Substitutions in a nanobody against a RelE/ParE family toxin

The target was a type II toxin-antitoxin system RelE/ParE family toxin from Pasteurellaceae, or possibly one domain of it: MKNWSTNFIPKPVELSLRAQNNINAILDSVYQYTSFVSTPQKLMQEFTVAFERIGLLPKGGRLQDDGTRMTFCRHYRIIYKEFDDKIVIVTVVHSKRRYPQPE

The starting binder was this nanobody: EVQLVESGGGLVQTGGSLRLSCTASGSLIMFLVMGWYRQVPGTQYELVAGISAAGRTKYEDSVKGRFTISRDNAKNTLYLQMNSLKPEDTGMYYCAGYNVFNGKESWGQGTQVTVSS

In the starting model, the binder's CDR1 and CDR3 lay against a target helix bearing Met44, Gln45, Thr48, Phe51 and Glu52. Near the target's amino terminus, Trp4 met binder Val33, Tyr37 and Glu105, while Phe8 met Val33 and CDR2. Residues are numbered sequentially along each chain, rather than by an antibody scheme.

All structures and binding outcomes here were computed predictions, not measurements. Each variant was built on and compared with the template, the best design up to that point.

Tryptophan in place of Phe31 was predicted to render the binder less potent at binding the target. This CDR1 phenylalanine had rested against target Met44 and Gln45, and the variant found no reliable binding position. The larger indole ring may have been hard to fit beside the helix. The template was kept.

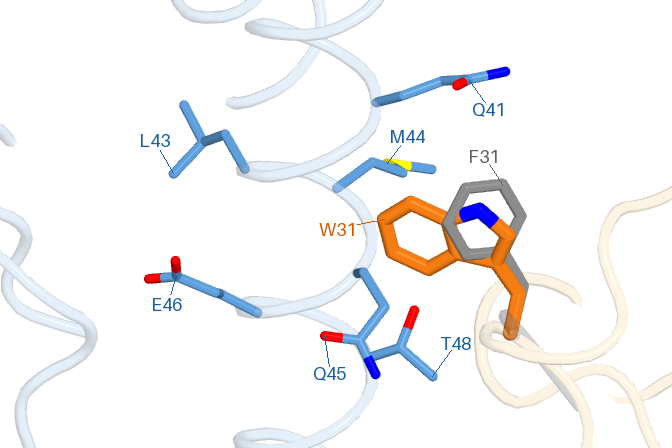
Tryptophan in place of Phe31, overlaid on the template's pose near target Met44 and Gln45, with the old side chain gray, the new one orange and target residues blue. Dashes in these pictures mark polar contacts in a single prediction; only those that persist from model to model count as bonds in the text.

A variant with valine in place of Ala54 and glycine in place of Phe101 was compared next, and its predicted binding was worse. It could not be placed with confidence and was dropped. Ala54 in CDR2 had touched target Val49, while Phe101 in CDR3 had covered target Leu15, Met44, Thr48 and Phe51. Stripping the ring from that largely nonpolar patch was the likelier cause, though neither substitution was tested alone.

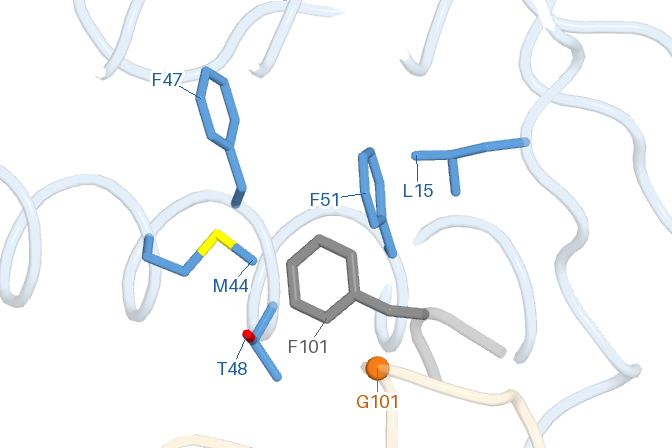
Glycine in place of Phe101, overlaid on the template's pose near target Leu15, Met44 and Phe51.

With glutamate in place of Gly50 and threonine in place of Ser52, the binder was predicted to hold the target about as firmly. Both CDR2 positions had faced target Phe8, but the variant docked differently: Thr52 hydrogen-bonded to target Asp28 and lay against target Tyr31, which Glu50 only grazed. The tie therefore said little about either residue at the original site, and the template stayed.

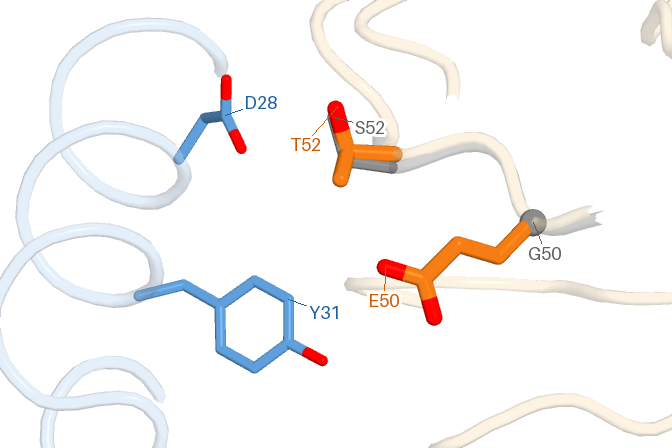
Glutamate in place of Gly50 and threonine in place of Ser52 near target Asp28 and Tyr31, with the old binder overlaid on the new pose.

Threonine in place of Ser52, paired with tryptophan in place of Phe101, was likely beneficial for binding in the model. Thr52 kept the contact with target Phe8 and added a hydrogen bond to target Glu52. Trp101 reached further, to target Ile23 and Phe47, and hydrogen-bonded to Thr48, as an indole can and a phenyl ring cannot. Elsewhere, binder Ile29 engaged the helix, while Met30, Phe31 and Ala54 lost contacts. The two substitutions shared the credit, and this variant became the template.

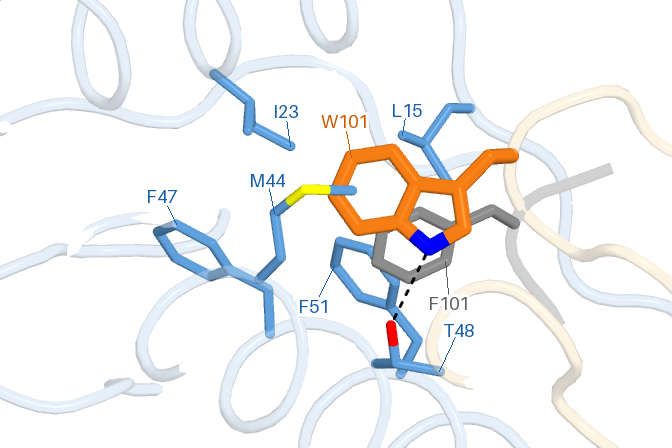
Tryptophan in place of Phe101 among target Leu15, Ile23, Met44, Phe47, Thr48 and Phe51.

For methionine in place of Leu32 and lysine in place of Tyr98, the model indicated greatly impaired binding, with no dependable pose. Leu32 in CDR1 had nestled among target Ile9, Val13, Phe51 and Glu52. Tyr98 in CDR3 had touched target Ser5 and hydrogen-bonded to the backbone of Val13. Flexible chains may have filled these spaces poorly, and the pair was discarded.

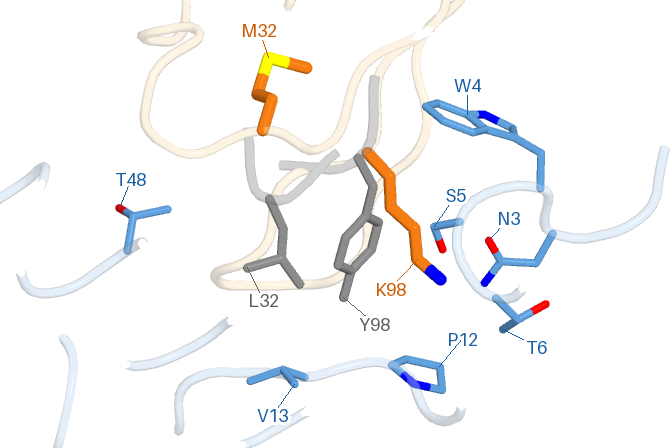
Methionine in place of Leu32 and lysine in place of Tyr98, overlaid on the template's pose near target Ser5, Pro12 and Val13.

Threonine in place of Tyr98, on its own, was predicted to make the binder far less potent. No convincing complex emerged, so the template stood. Threonine retains a hydroxyl but probably could not carry it as far as the backbone of target Val13. Together with the lysine variant, this suggested a need for tyrosine's long, rigid shape.

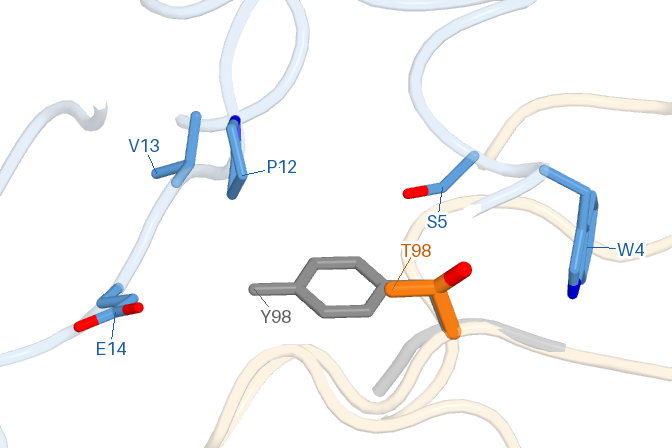
Threonine in place of Tyr98, overlaid on the template's pose near target Ser5 and Val13.

The variant with phenylalanine in place of Val33 and tyrosine in place of Met34 was judged far worse in computed binding. At the end of CDR1, Val33 had fitted against target Trp4 and Phe8, while Met34 only brushed Trp4. The variant had no settled pose and was dropped. Either new ring might have crowded the interface or disturbed the nanobody's fold.

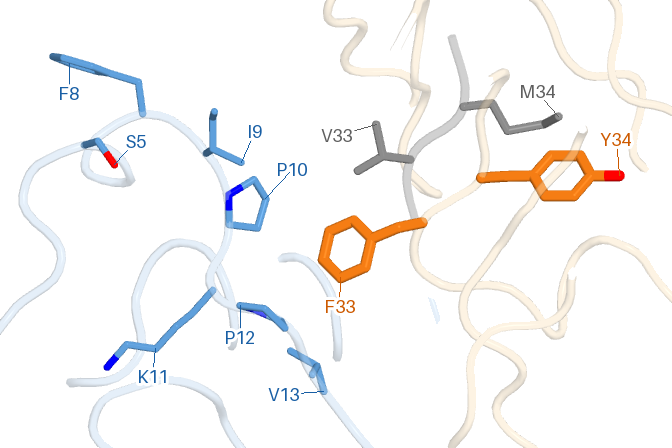
Phenylalanine in place of Val33 and tyrosine in place of Met34 near target Phe8, Ile9 and Pro10.

With proline in place of Met34, the binder was expected to hold the target less firmly. Proline made no lasting contact, and the neighboring binder Leu32 lost target Ile9 and Phe51. Although new contacts formed, including hydrogen bonds from binder Ala53 and Asn73 to target Gln45, the variant was not kept. Proline restricts the backbone and may have pulled Leu32 out of position.

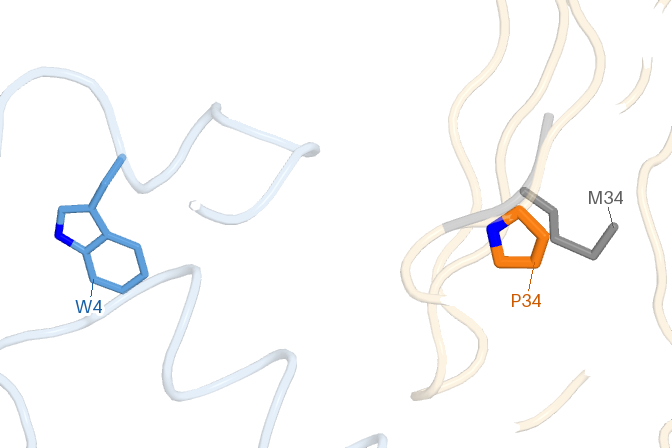
Proline in place of Met34 near target Trp4.

Leucine in place of Phe31 was predicted to be beneficial for binding. Both side chains merely skimmed target Thr48, so the changes lay in CDR3. Binder Val100 gained a backbone-to-backbone hydrogen bond with target Leu15. Trp101 gave up target Phe47, Phe51 and its bond to Thr48, but met Gln20 and bonded to it through its own backbone. A smaller residue at 31 may have let the loops settle differently, consistent with the poorer tryptophan result. This became the template.

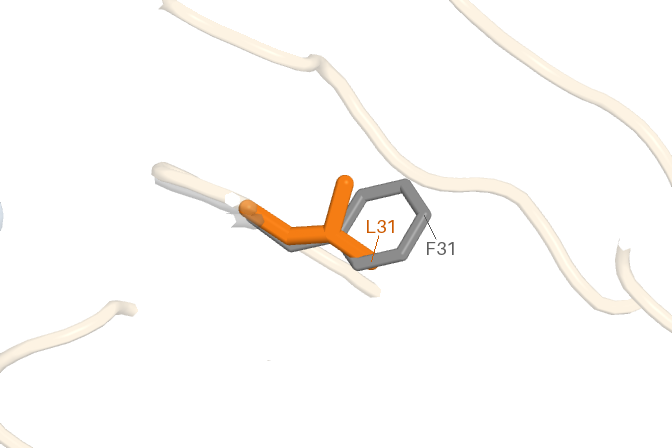
Leucine in place of Phe31, with no target residue close enough to be drawn.

Modelling histidine in place of Leu31 with lysine in place of Thr52 gave severely impaired binding and no trustworthy pose. Leu31 had hardly touched the target, whereas Thr52 had sat between target Phe8 and Glu52, hydrogen-bonding to the latter. Lysine could in principle pair with that glutamate but may have been too long for the gap. Histidine's share was unknown, and neither was retained.

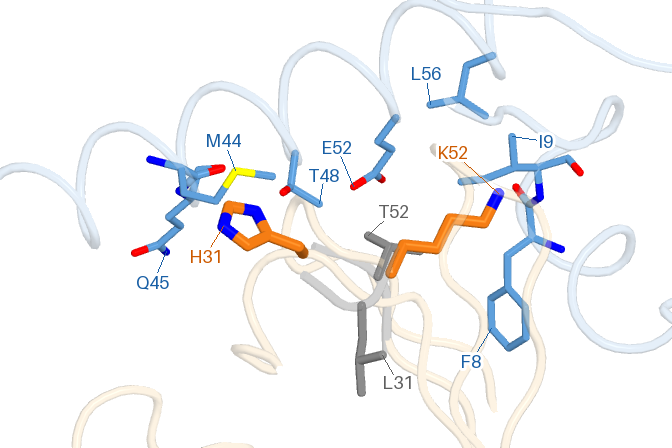
Histidine in place of Leu31 and lysine in place of Thr52, overlaid on the template's pose near target Phe8, Thr48 and Glu52.

Tyrosine in place of Glu105 left the binder about equally potent in the prediction. This CDR3 glutamate had leaned on target Trp4 and hydrogen-bonded to it, while tyrosine made no persistent contact. Binder Asn73 gained a bond to target Gln45. Either that compensated or Glu105 contributed little, and the template was unchanged.

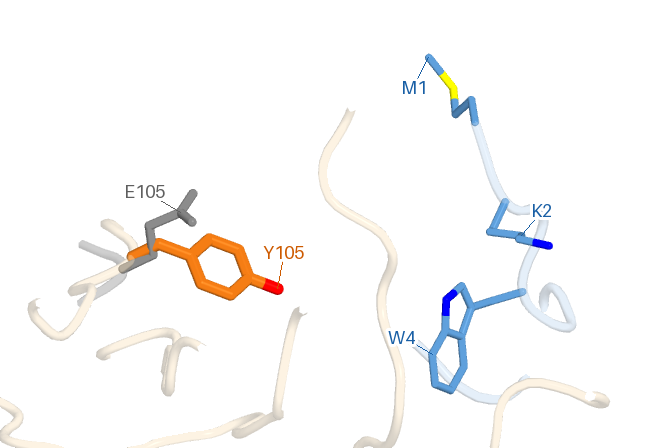
Tyrosine in place of Glu105 near target Met1, Lys2 and Trp4.

When aspartate in place of Gly35 was assessed, predicted binding was much worse. Gly35, at the end of CDR1, had only just reached target Trp4, and the variant lacked a credible pose. Glycine probably left room for the target's ring, where a charged group would be both crowded and shielded from water. Glycine stayed.

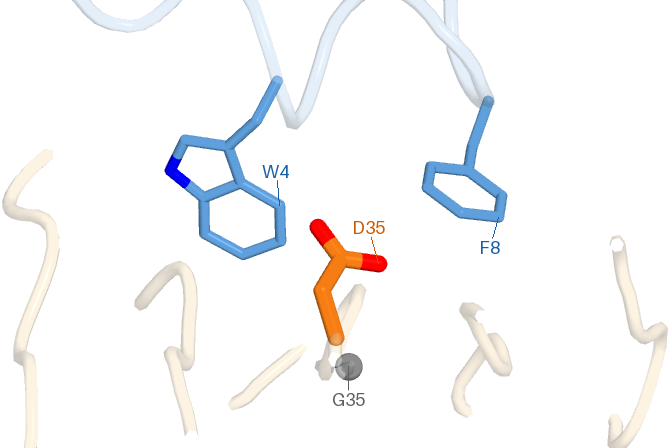
Aspartate in place of Gly35, overlaid on the template's pose near target Trp4 and Phe8.

With asparagine in place of Val100, the modelled binder held the target far less firmly and took up no clear position. Val100 had pressed against target Val13 and Phe51 while its backbone paired with Leu15. Asparagine could in principle keep that backbone bond, so the loss more likely came from setting a polar amide against nonpolar side chains. Valine was retained.

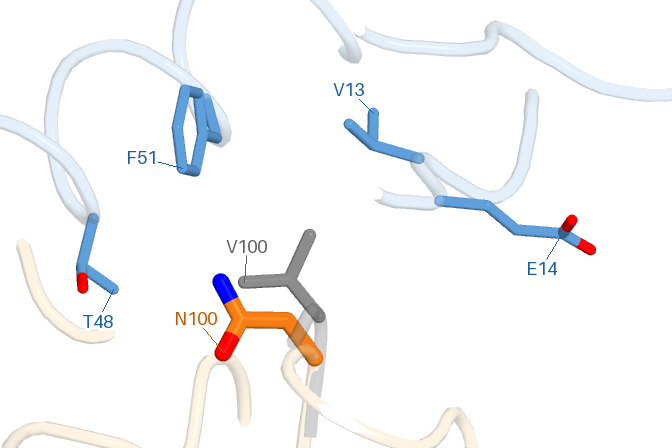
Asparagine in place of Val100, overlaid on the template's pose near target Val13 and Phe51.

Serine in place of Gly50 was predicted to be strongly detrimental to binding, and the pose became uncertain. Gly50 had scarcely touched target Phe8, so lost contacts did not explain this. There may have been no room for a side chain beside that ring, which would also fit the glutamate-bearing variant having docked differently. The template was kept.

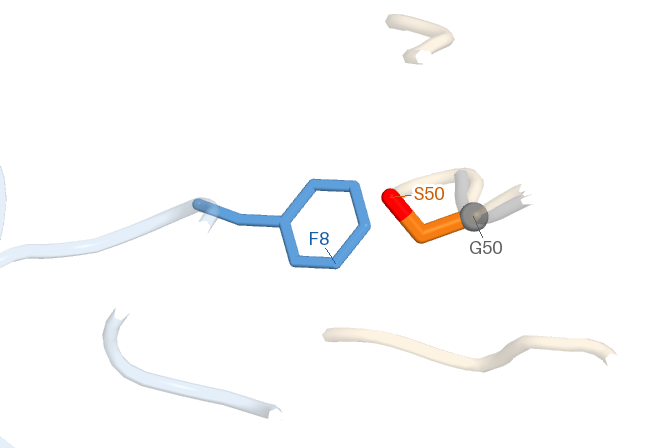
Serine in place of Gly50, overlaid on the template's pose near target Phe8.

For alanine in place of Arg56 with serine in place of Lys104, the prediction was sharply impaired binding without a reliable pose. Arg56 in CDR2 had formed a salt bridge with target Glu52 and lain against target Leu56, whereas Lys104 in CDR3 had no regular partner. Losing the charge pair was the more plausible cause, though it was not isolated. The variant was discarded.

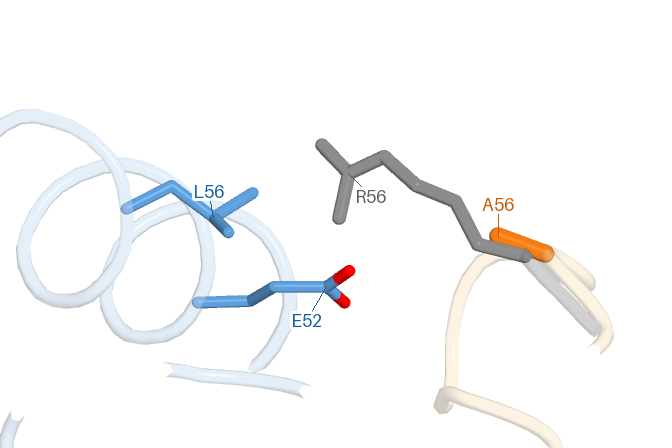
Alanine in place of Arg56, overlaid on the template's pose near target Glu52 and Leu56.

Tryptophan in place of Ile29 was expected to render the binder much less potent. This CDR1 isoleucine had fitted against target Gln41, Met44 and Gln45, with its backbone hydrogen-bonded to Thr48. The variant could not be docked convincingly, perhaps because the bulky ring held the loop off the helix, and it was set aside.

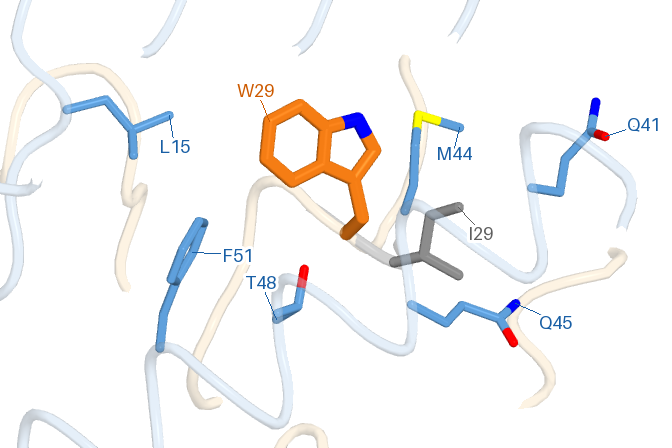
Tryptophan in place of Ile29 near target Gln41, Met44, Gln45 and Thr48.

The variant with valine in place of Ile29 and tyrosine in place of Met30 was judged far better in predicted binding and became the template. Val29 kept isoleucine's partners and backbone bond, and Tyr30 lay on target Met44 as methionine had. Binder Asn73 bonded to target Gln45, but it had also done so in variants that brought no gain. The contacts therefore did not explain so large an improvement. A snugger fit of the compact valine or the flat ring was possible, but neither was tested alone.

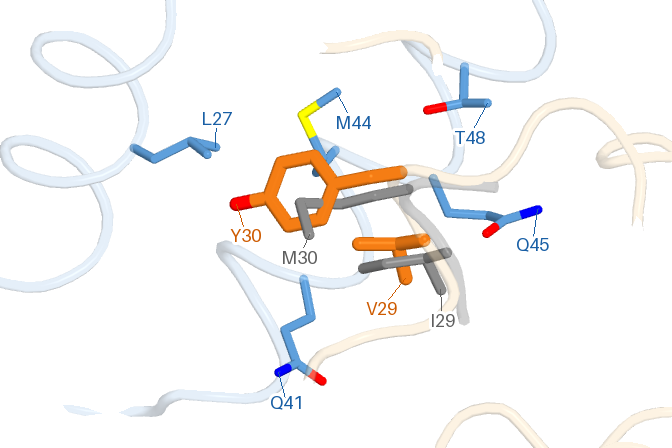
Valine in place of Ile29 and tyrosine in place of Met30 near target Leu27, Gln41, Met44, Gln45 and Thr48.

That variant was the best overall, with a confidently modelled interface and far better predicted binding than the starting nanobody. It carried Val29, Tyr30, Leu31, Thr52 and Trp101: EVQLVESGGGLVQTGGSLRLSCTASGSLVYLLVMGWYRQVPGTQYELVAGITAAGRTKYEDSVKGRFTISRDNAKNTLYLQMNSLKPEDTGMYYCAGYNVWNGKESWGQGTQVTVSS

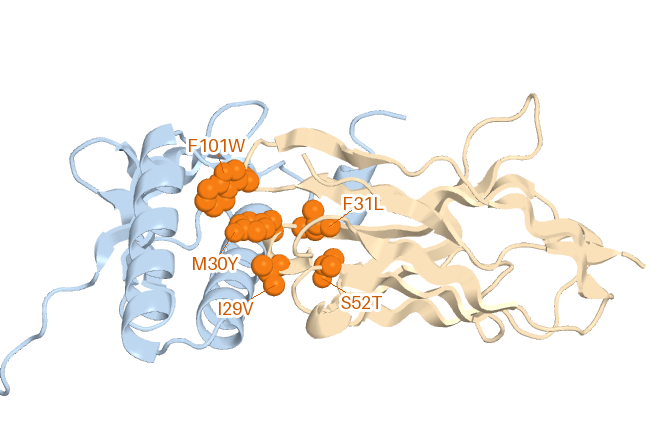
The final complex, with the target pale blue, the binder pale orange and side chains that differ from the start shown as orange spheres.

The predictions favored a binder that matched side-chain size closely to each part of this target. Along the helix from target Gln41 to Thr48, they favored a compact, branched residue at binder position 29, paired with tyrosine at 30 against target Met44, and leucine rather than a large ring at 31. Around target Val13, Leu15 and Phe51, they favored nonpolar Leu32 and Val100, with Tyr98 and the Val100 backbone hydrogen-bonding to the target's strand. Position 101 suited a large aromatic, with tryptophan spanning target Leu15, Gln20, Ile23, Asn24 and Met44. Target Glu52 was best served by a short hydrogen-bonding threonine at binder position 52 and a positive arginine at 56, although the evidence for both came from paired substitutions.

Beside target Trp4 and Phe8, the predictions favored leaving space, with valine at binder position 33 and glycines at 35 and 50, while Glu105 appeared replaceable. They argued against adding side chains at those glycines, tryptophan at 29 or 31, proline at 34, shortening Tyr98 and a polar amide at 100.